Biochemist: The target is a bacterial YheU family protein, possibly a single domain of it. Where does our antibody Fv sit?

Structural biologist: On a mostly helical surface with some loop and strand. The structures and binding outcomes are all computed, not measured.

Biochemist: The target sequence is: MIIPWDMLEPDTLKQLIEEFVSRDGTDNGYDESMESKVEKISHQLKTGDLIVVFDPIMDSSNIISKQQAEEIYNNS

The starting Fv is: VH: EVQLVQSGAEVKKPGESLRISCKGSGYTFTDYEIEWVRQMPGKGLEWMGDISSSGSFLTYSPSFQGHVTISADKSISTAYLQWSSLKASDTAMYYCARTDIIRGDYFDYWGQGTLVTVSS VL: DIVMTQTPLSLPVTPGEPASISCKSSQSLLPEYSVNQQLTWYLQKPGQSPQLLIYWASNRASGVPDRFSGSGSGTDFTLKISRVEAEDVGVYYCQNTREPPFTFGQGTKLEIK

Folding the sequences together gives this model.
Amino acid sequence: MIIPWDMLEPDTLKQLIEEFVSRDGTDNGYDESMESKVEKISHQLKTGDLIVVFDPIMDSSNIISKQQAEEIYNNS
Amino acid sequence: EVQLVQSGAEVKKPGESLRISCKGSGYTFTDYEIEWVRQMPGKGLEWMGDISSSGSFLTYSPSFQGHVTISADKSISTAYLQWSSLKASDTAMYYCARTDIIRGDYFDYWGQGTLVTVSS
Amino acid sequence: DIVMTQTPLSLPVTPGEPASISCKSSQSLLPEYSVNQQLTWYLQKPGQSPQLLIYWASNRASGVPDRFSGSGSGTDFTLKISRVEAEDVGVYYCQNTREPPFTFGQGTKLEIK
């Protein structure tokens, strides 16, 4: 289920973004700060390139790409 | 007690360089972007551009692209607005403001302004 | 670029009476996959920096009196002051906060007549 990202409480959204950054392969040897990674994800949420989804079975939220969200929920 | 403190007023001649500053305090600087806004005498507000604290996201208004340089130094919680060669038309009040990287792009706190006067 | 058009540009008001300012955008200010209208209002009192009044079209900023209210969606937005007071004089700006360039309206000068 797609959730508008700006419906989340600020602290909840920040935690979700930080969790996503931690999972998204930050160990490829580059020296990129957590702040820079959070900035990138935040901008992608604002543009709609990344989408917040809720899994009612797992009772949890996640961040997926716009393409994945369209394939699963709204479009082909 | 969030504060954005800008550098003092400047009187310059055309062709001179200038860098003005905006220092944030009372908050976590890296959670915010800094916005620059121009107000020409007797005129409205014009968005000039913004920069994230890390420097990863730097955006200029098309009207100001190539005319000013925006930069930041997160180690001292400071953003900068810079001209390599001032023109008389640069005479204006310049404000900085901040936006929350996570919550949105509304400008919740503003600096006191820096008056720049460029005259021959 | 999103064009922001304010009306009126000059608004003389008798103290104690209501005031209303219109702001229209050339494009919707509701981003895809969002619920908050990205329309922001500021007040610039004489000789002062601008200050935030309303964000997300209808949310009052901290410390803003409840006589100020914002409404609207899509491309049509309104700022209302239920009872104008002397300290409300200044220039009111709406701003596109959806996407860069974060353009402002021309401003509405509220003054006591």

Numbering is sequential along each chain. Antibody residues carry HC or LC, for heavy or light chain; unlabelled residues are the target's.

Take HC F57Y with HC I102R. HC Phe57 lies against Glu39, Lys40 and His43, and HC Ile102, in CDR-H3, against Leu13 and Lys14. Is my colleague right that this mutant binds more poorly?

Structural biologist: No, it is predicted to bind more strongly, and becomes the template, our best design so far. HC Tyr57 keeps the His43 contact, while HC Arg102 lies along Pro10 and Lys14 and forms a salt bridge with Asp11. That charge pair may help, though neither change is isolated.

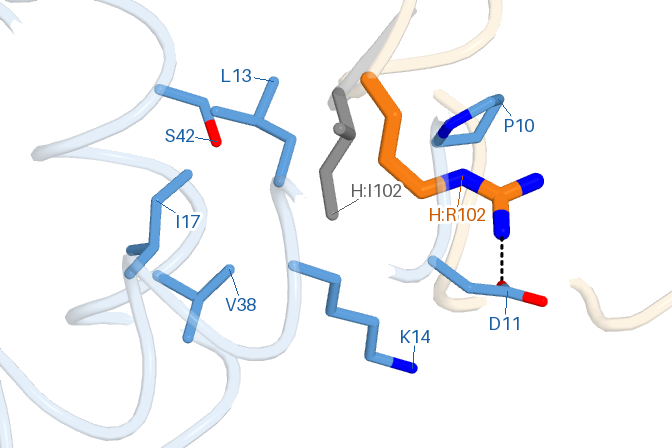
HC I102R near Pro10, Asp11 and Lys14, with the old side chain gray, the new one orange and target residues blue. These views use one predicted model apiece and draw its polar contacts as dashes; only those that persist from model to model count as bonds in the text.

Biochemist: Judge HC T30Y with HC S54Y. HC Thr30 touches Glu35; HC Ser54, in CDR-H2, touches Ser36 and hydrogen-bonds to Glu39. Does binding drop?

Structural biologist: Yes, predicted binding drops. Both rings reach Glu35, but Glu39 loses side-chain hydrogen bonds from HC positions 53 and 54, and Glu35 its salt bridge with HC Lys74. The added bulk probably disturbs this polar network.

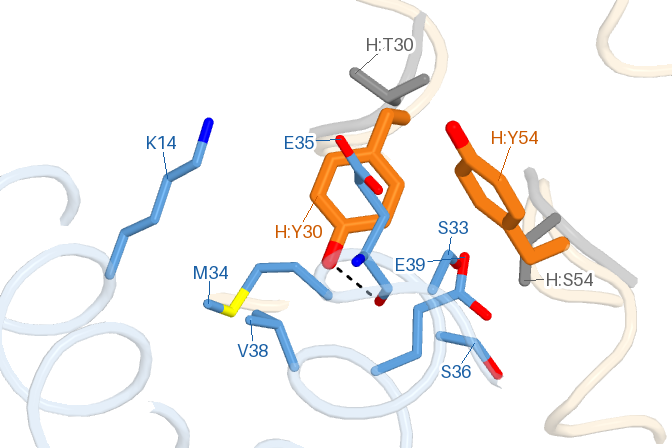
HC S54Y and HC T30Y near Glu35, Ser36 and Glu39.

Biochemist: HC Ile101 only grazes Val38, Glu39, Ser42 and Lys46, while LC Tyr33 rests on Ile2 and Ile51. What do HC I101T and LC Y33F do?

Structural biologist: They weaken modelled binding. HC Thr101 just brushes Ser42 and Lys46, and LC Phe33 keeps both isoleucines and adds Lys66. The contacts don't clearly explain the loss.

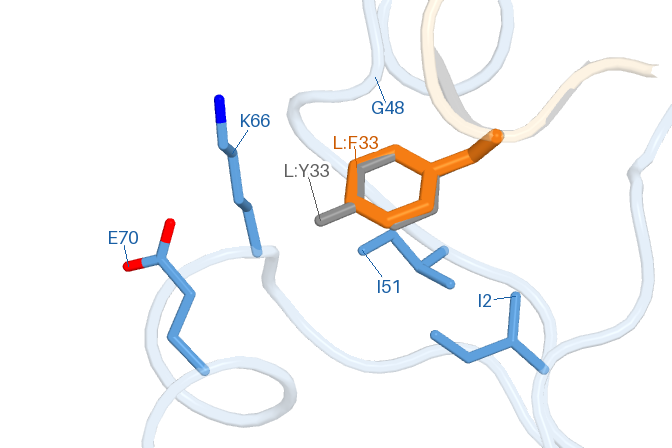
LC Y33F near Ile2, Ile51 and Lys66.

Biochemist: Is binding worse or better with HC S54N and HC G104A? The serine bonds to Glu39, and the glycine skims Trp5 and Lys46.

Structural biologist: Worse, by prediction. HC Ala104 hardly meets the target, and HC Asn54 gives up the Glu39 hydrogen bonds. An amide seems a poor substitute for that short hydroxyl side chain.

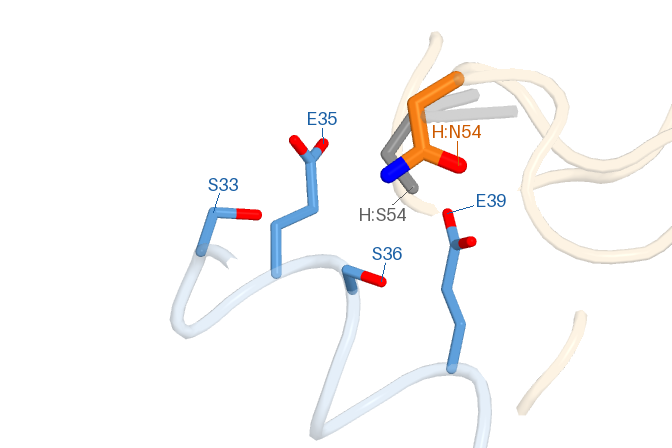
HC S54N near Glu35, Ser36 and Glu39.

Biochemist: HC Glu33 hydrogen-bonds to His43, and HC Tyr57 leans on it. With HC E33V and HC Y57A, does the antibody hold on more tightly?

Structural biologist: Seemingly not; its predicted grip loosens greatly. HC Val33 has no lasting contact and HC Ala57 only grazes Glu39. Stripping His43 of both its polar partner and its aromatic cover is the likely cost.

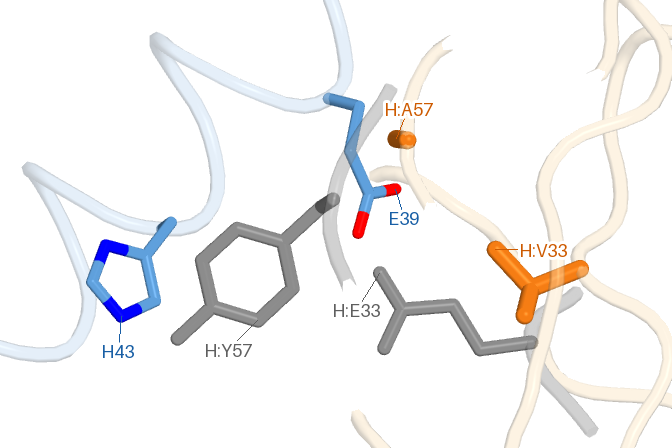
HC Y57A and HC E33V near Glu39 and His43.

Biochemist: Do HC E33D and HC I101L do anything at all? The glutamate bonds to His43, and the isoleucine sits loosely near Ser42.

Structural biologist: Yes, they strengthen predicted binding, giving a new template. HC Asp33 keeps the His43 bond. HC Leu101 settles against Glu39 and Ser42, and its backbone and that of HC Asp100 bond to Lys46. Leucine's shape may seat the loop better, even though HC Arg102 loses Asp11.

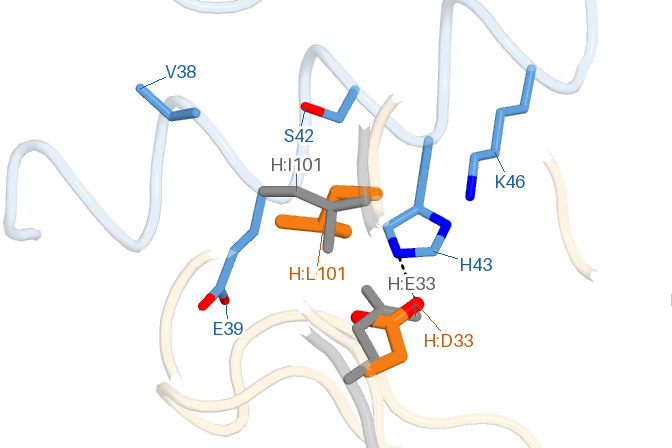
HC I101L and HC E33D near Glu39, Ser42, His43 and Lys46.

Biochemist: HC Asp31 forms a salt bridge with Lys14, and HC Asp33 bonds to His43. My colleague expects poorer binding from HC D31E with HC D33Q. Is that so?

Structural biologist: The prediction agrees, by a wide margin. Both interactions survive, so the contacts explain little. The longer side chains may shift the fit, since CDR-H2 loses packing on Ser36 and Lys40, or the charge at HC position 33 may matter.

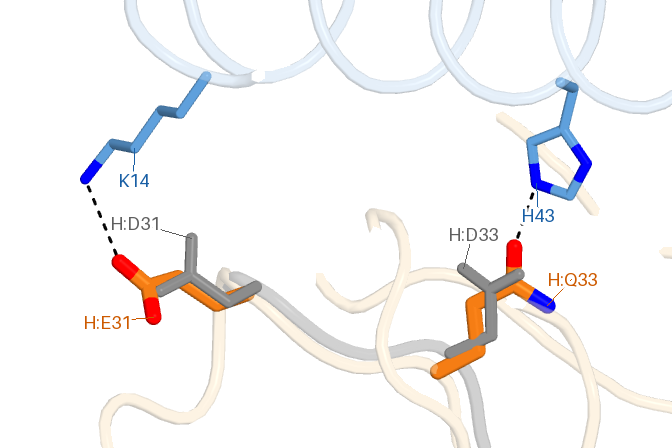
HC D31E and HC D33Q near Lys14 and His43.

Biochemist: Judge HC R102I with LC N36R. HC Arg102 covers Pro10, Leu13, Lys14 and Ile17, despite sharing Lys14's charge. LC Asn36 hydrogen-bonds to Asp6's side chain and backbone. Does binding fall?

Structural biologist: Yes, it falls in the model. HC Ile102 packs only on Leu13, and LC Arg36 keeps just part of the bonding to Asp6, with no salt bridge. Either loss could be responsible.

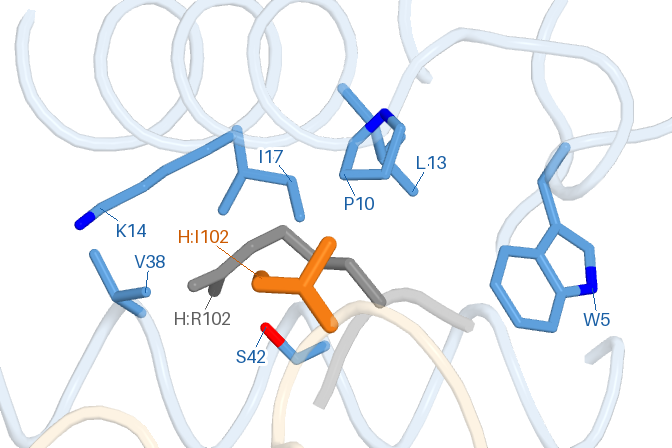
HC R102I near Pro10, Leu13, Lys14 and Ile17.

Biochemist: What do HC S54T and HC Y106F do? The serine touches Ser36 and bonds to Glu39; the tyrosine has no lasting target contact.

Structural biologist: They strengthen computed binding, and both enter the template. HC Thr54 keeps the hydrogen bonds and adds packing on Glu35 and Glu39, plausibly because it offers a methyl without sacrificing the hydroxyl. HC Phe106 stays off the target, so any contribution would be indirect.

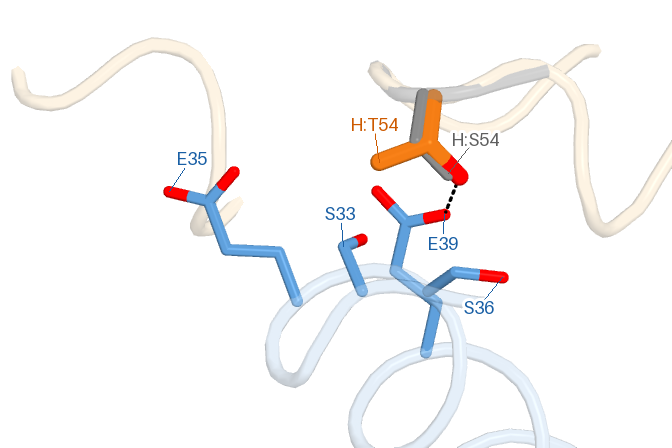
HC S54T near Glu35, Ser36 and Glu39.

Biochemist: On this template, is binding worse or better with HC R102I and LC N36R? The arginine lies on Pro10, Leu13 and Lys14, and the asparagine still holds Asp6.

Structural biologist: Worse again, as modelled. HC Ile102 reaches Pro10 and Leu13 but not Lys14, and LC Arg36 bonds less fully to Asp6. Opposite charge apparently doesn't replace asparagine's hydrogen-bond geometry, though the two changes remain entangled.

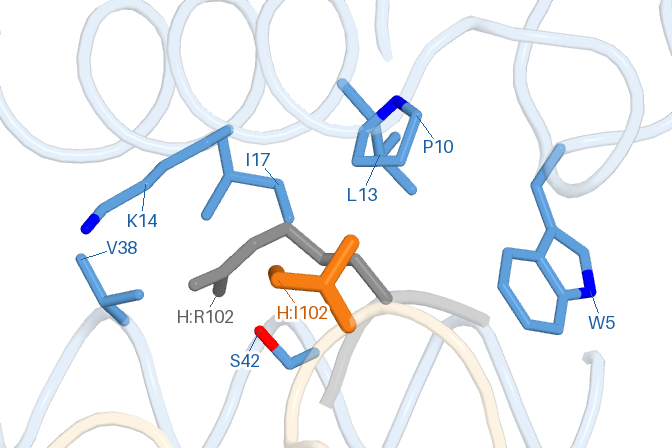
HC R102I near Pro10, Leu13 and Lys14.

Biochemist: HC Asp33 bonds to His43, and LC Val35 touches Pro4 and Met7, its backbone bonding to Asp6. Does the mutant with HC D33R and LC V35I hold tighter?

Structural biologist: Seemingly not; the predicted hold is far looser. LC Ile35 reproduces valine's contacts. HC Arg33 loses His43 and puts positive charge near Lys46, making it the likelier cause.

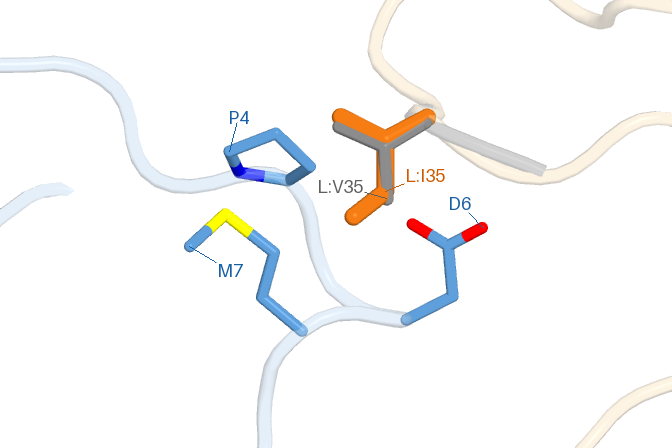
LC V35I near Pro4, Asp6 and Met7.

Biochemist: Do HC R102F and HC R103G make any difference? HC Arg102 lies on Pro10, Leu13 and Lys14; HC Arg103 touches Pro10 and pairs with Glu9.

Structural biologist: Yes, predicted binding strengthens, and this becomes the template. HC Phe102 spans Pro10, Leu13, Lys14, Ile17, Val38 and Ser42. The Glu9 salt bridge goes, but the backbone of HC Gly103 bonds to Lys46, and that of HC Leu101 to Ser42. The ring probably fills a largely hydrophobic pocket, while glycine may let the loop settle closer.

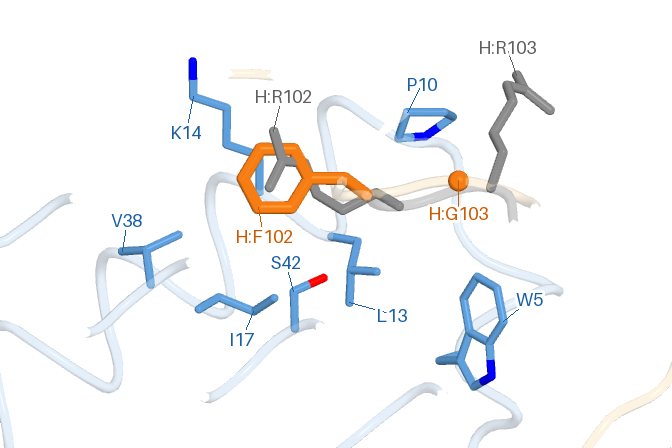
HC R102F and HC R103G near Pro10, Leu13, Ile17 and Val38.

Biochemist: Consider HC D33K with HC F102I, replacing the His43 partner and the ring in that pocket. Is my colleague right to expect weaker binding?

Structural biologist: Yes, much weaker in the prediction. HC Lys33 loses His43 and sits near Lys46, as arginine did. HC Ile102 keeps only Leu13, Lys14 and Ile17. Repulsion and poorer filling may both contribute.

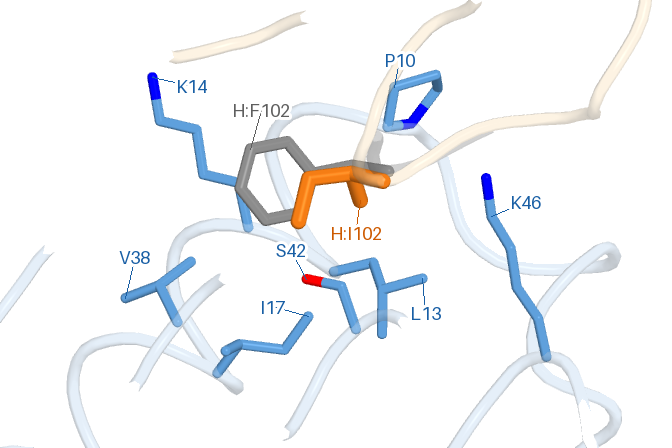
HC F102I near Leu13, Lys14, Ile17 and Val38.

Biochemist: Judge HC S53T with HC F102I. The serine bonds to Glu39, and the ring spans the pocket. Does binding drop?

Structural biologist: Yes, computed binding drops sharply. HC Thr53 preserves the Glu39 bonds, whereas HC Ile102 holds only Leu13 and Lys14, and HC Leu101 loses its bond to Ser42. That points toward the missing ring.

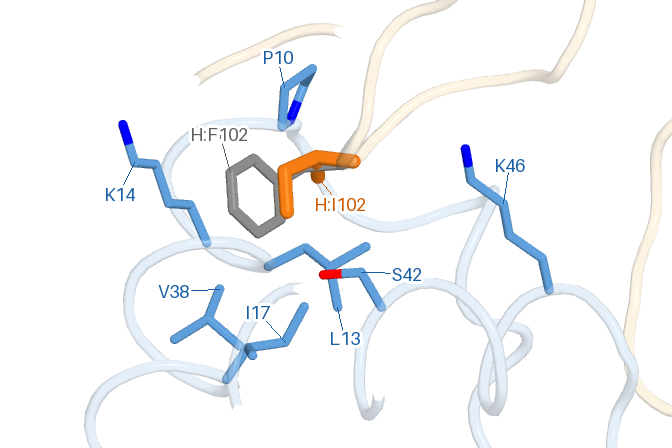
HC F102I near Leu13, Lys14 and Ser42.

Biochemist: What does HC F102I do alongside HC D31L? Besides the ring's pocket contacts, the aspartate packs and pairs with Lys14.

Structural biologist: The pair greatly weakens predicted binding. HC Leu31 touches Lys14 but cannot form a salt bridge, and HC Ile102 again misses Val38 and Ser42. Since the other HC F102I mutants fare badly too, the salt bridge's worth stays unclear.

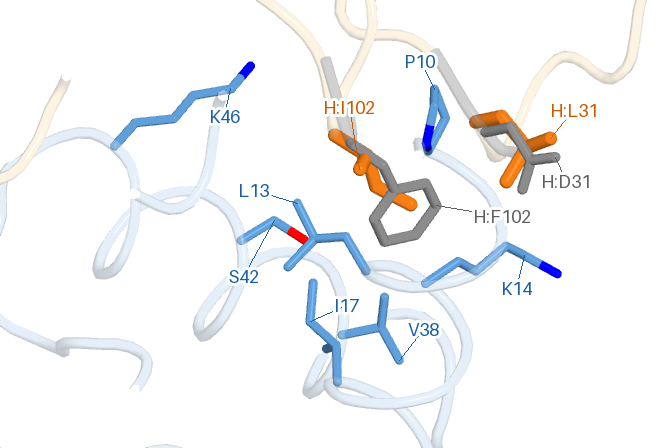
HC F102I and HC D31L near Leu13, Lys14 and Ile17.

Biochemist: Is binding worse or better with HC F102L and HC G103L? The ring reaches across to Val38, and the glycine backbone bonds to Lys46.

Structural biologist: Far worse, the model suggests. HC Leu102 packs only on Leu13 and Lys14, and HC Leu103 trades the Lys46 bond for contact with Pro10. Being hydrophobic seems insufficient without the ring's breadth.

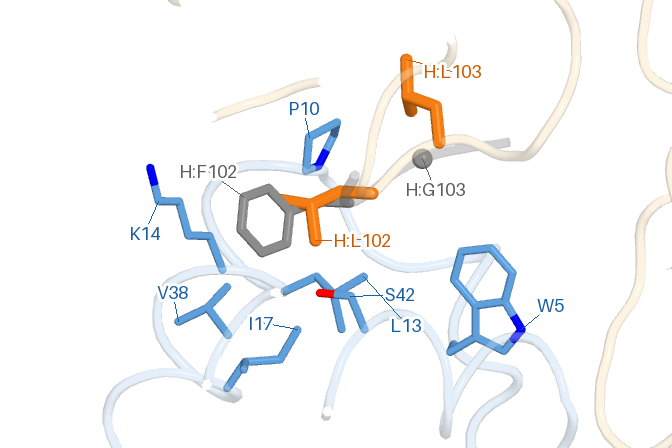
HC F102L and HC G103L near Pro10, Leu13 and Lys14.

Biochemist: LC Glu32 pairs with Lys66 but lies near Glu70, and HC Phe102 occupies the pocket. Do HC F102L and LC E32R give a tighter hold?

Structural biologist: Seemingly not; the predicted grip slackens greatly. LC Arg32 exchanges the Lys66 salt bridge for one with Glu70, while HC Leu102 again covers just Leu13 and Lys14. The underfilled pocket is the likelier cause.

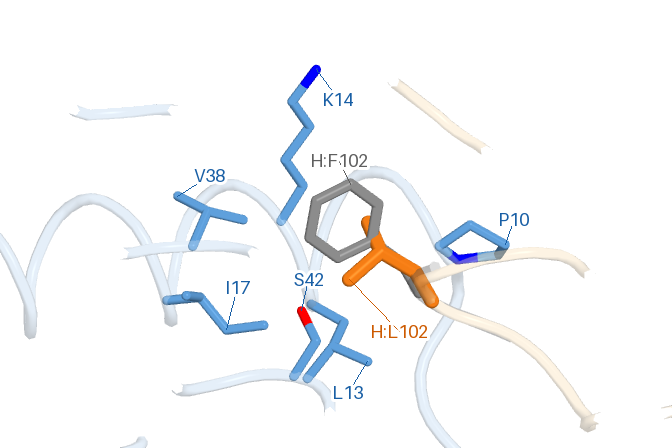
HC F102L near Leu13, Lys14, Ile17 and Val38.

Biochemist: Which design comes out best?

Structural biologist: The template that gained HC Phe102 and HC Gly103. Relative to the start it carries HC E33D, S54T, F57Y, I101L, I102F, R103G and Y106F, with LC unchanged. It is predicted to bind far better, with a confidently modelled interface.

Its sequence is: VH: EVQLVQSGAEVKKPGESLRISCKGSGYTFTDYDIEWVRQMPGKGLEWMGDISSTGSYLTYSPSFQGHVTISADKSISTAYLQWSSLKASDTAMYYCARTDLFGGDFFDYWGQGTLVTVSS VL: DIVMTQTPLSLPVTPGEPASISCKSSQSLLPEYSVNQQLTWYLQKPGQSPQLLIYWASNRASGVPDRFSGSGSGTDFTLKISRVEAEDVGVYYCQNTREPPFTFGQGTKLEIK

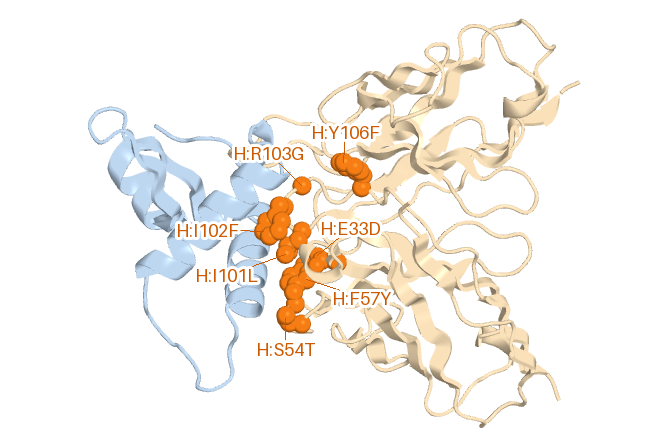
The final complex, with the target pale blue, the antibody pale orange and side chains differing from the start as orange spheres.

Biochemist: So what does this target want from a binder?

Structural biologist: The changes came in pairs, so individual roles are inferred. The predictions favor a broad aromatic at HC 102, reaching from Pro10 and Leu13 to Val38 and Ser42, flanked by leucine at HC 101 and glycine at HC 103, whose backbones engage Lys46. They favor aspartate at HC 33 and an aromatic at HC 57 for His43, and small hydroxyl side chains at HC 52 to 54 and 56 around Glu39. The best design also keeps HC Asp31 against Lys14, HC Asp105 against Lys46, LC Tyr33 on Ile2 and Ile51, and LC Asn36 on Asp6.

They disfavor positive charge at HC 33, tyrosine or asparagine at HC 54, and replacing the ring at HC 102 with isoleucine or leucine.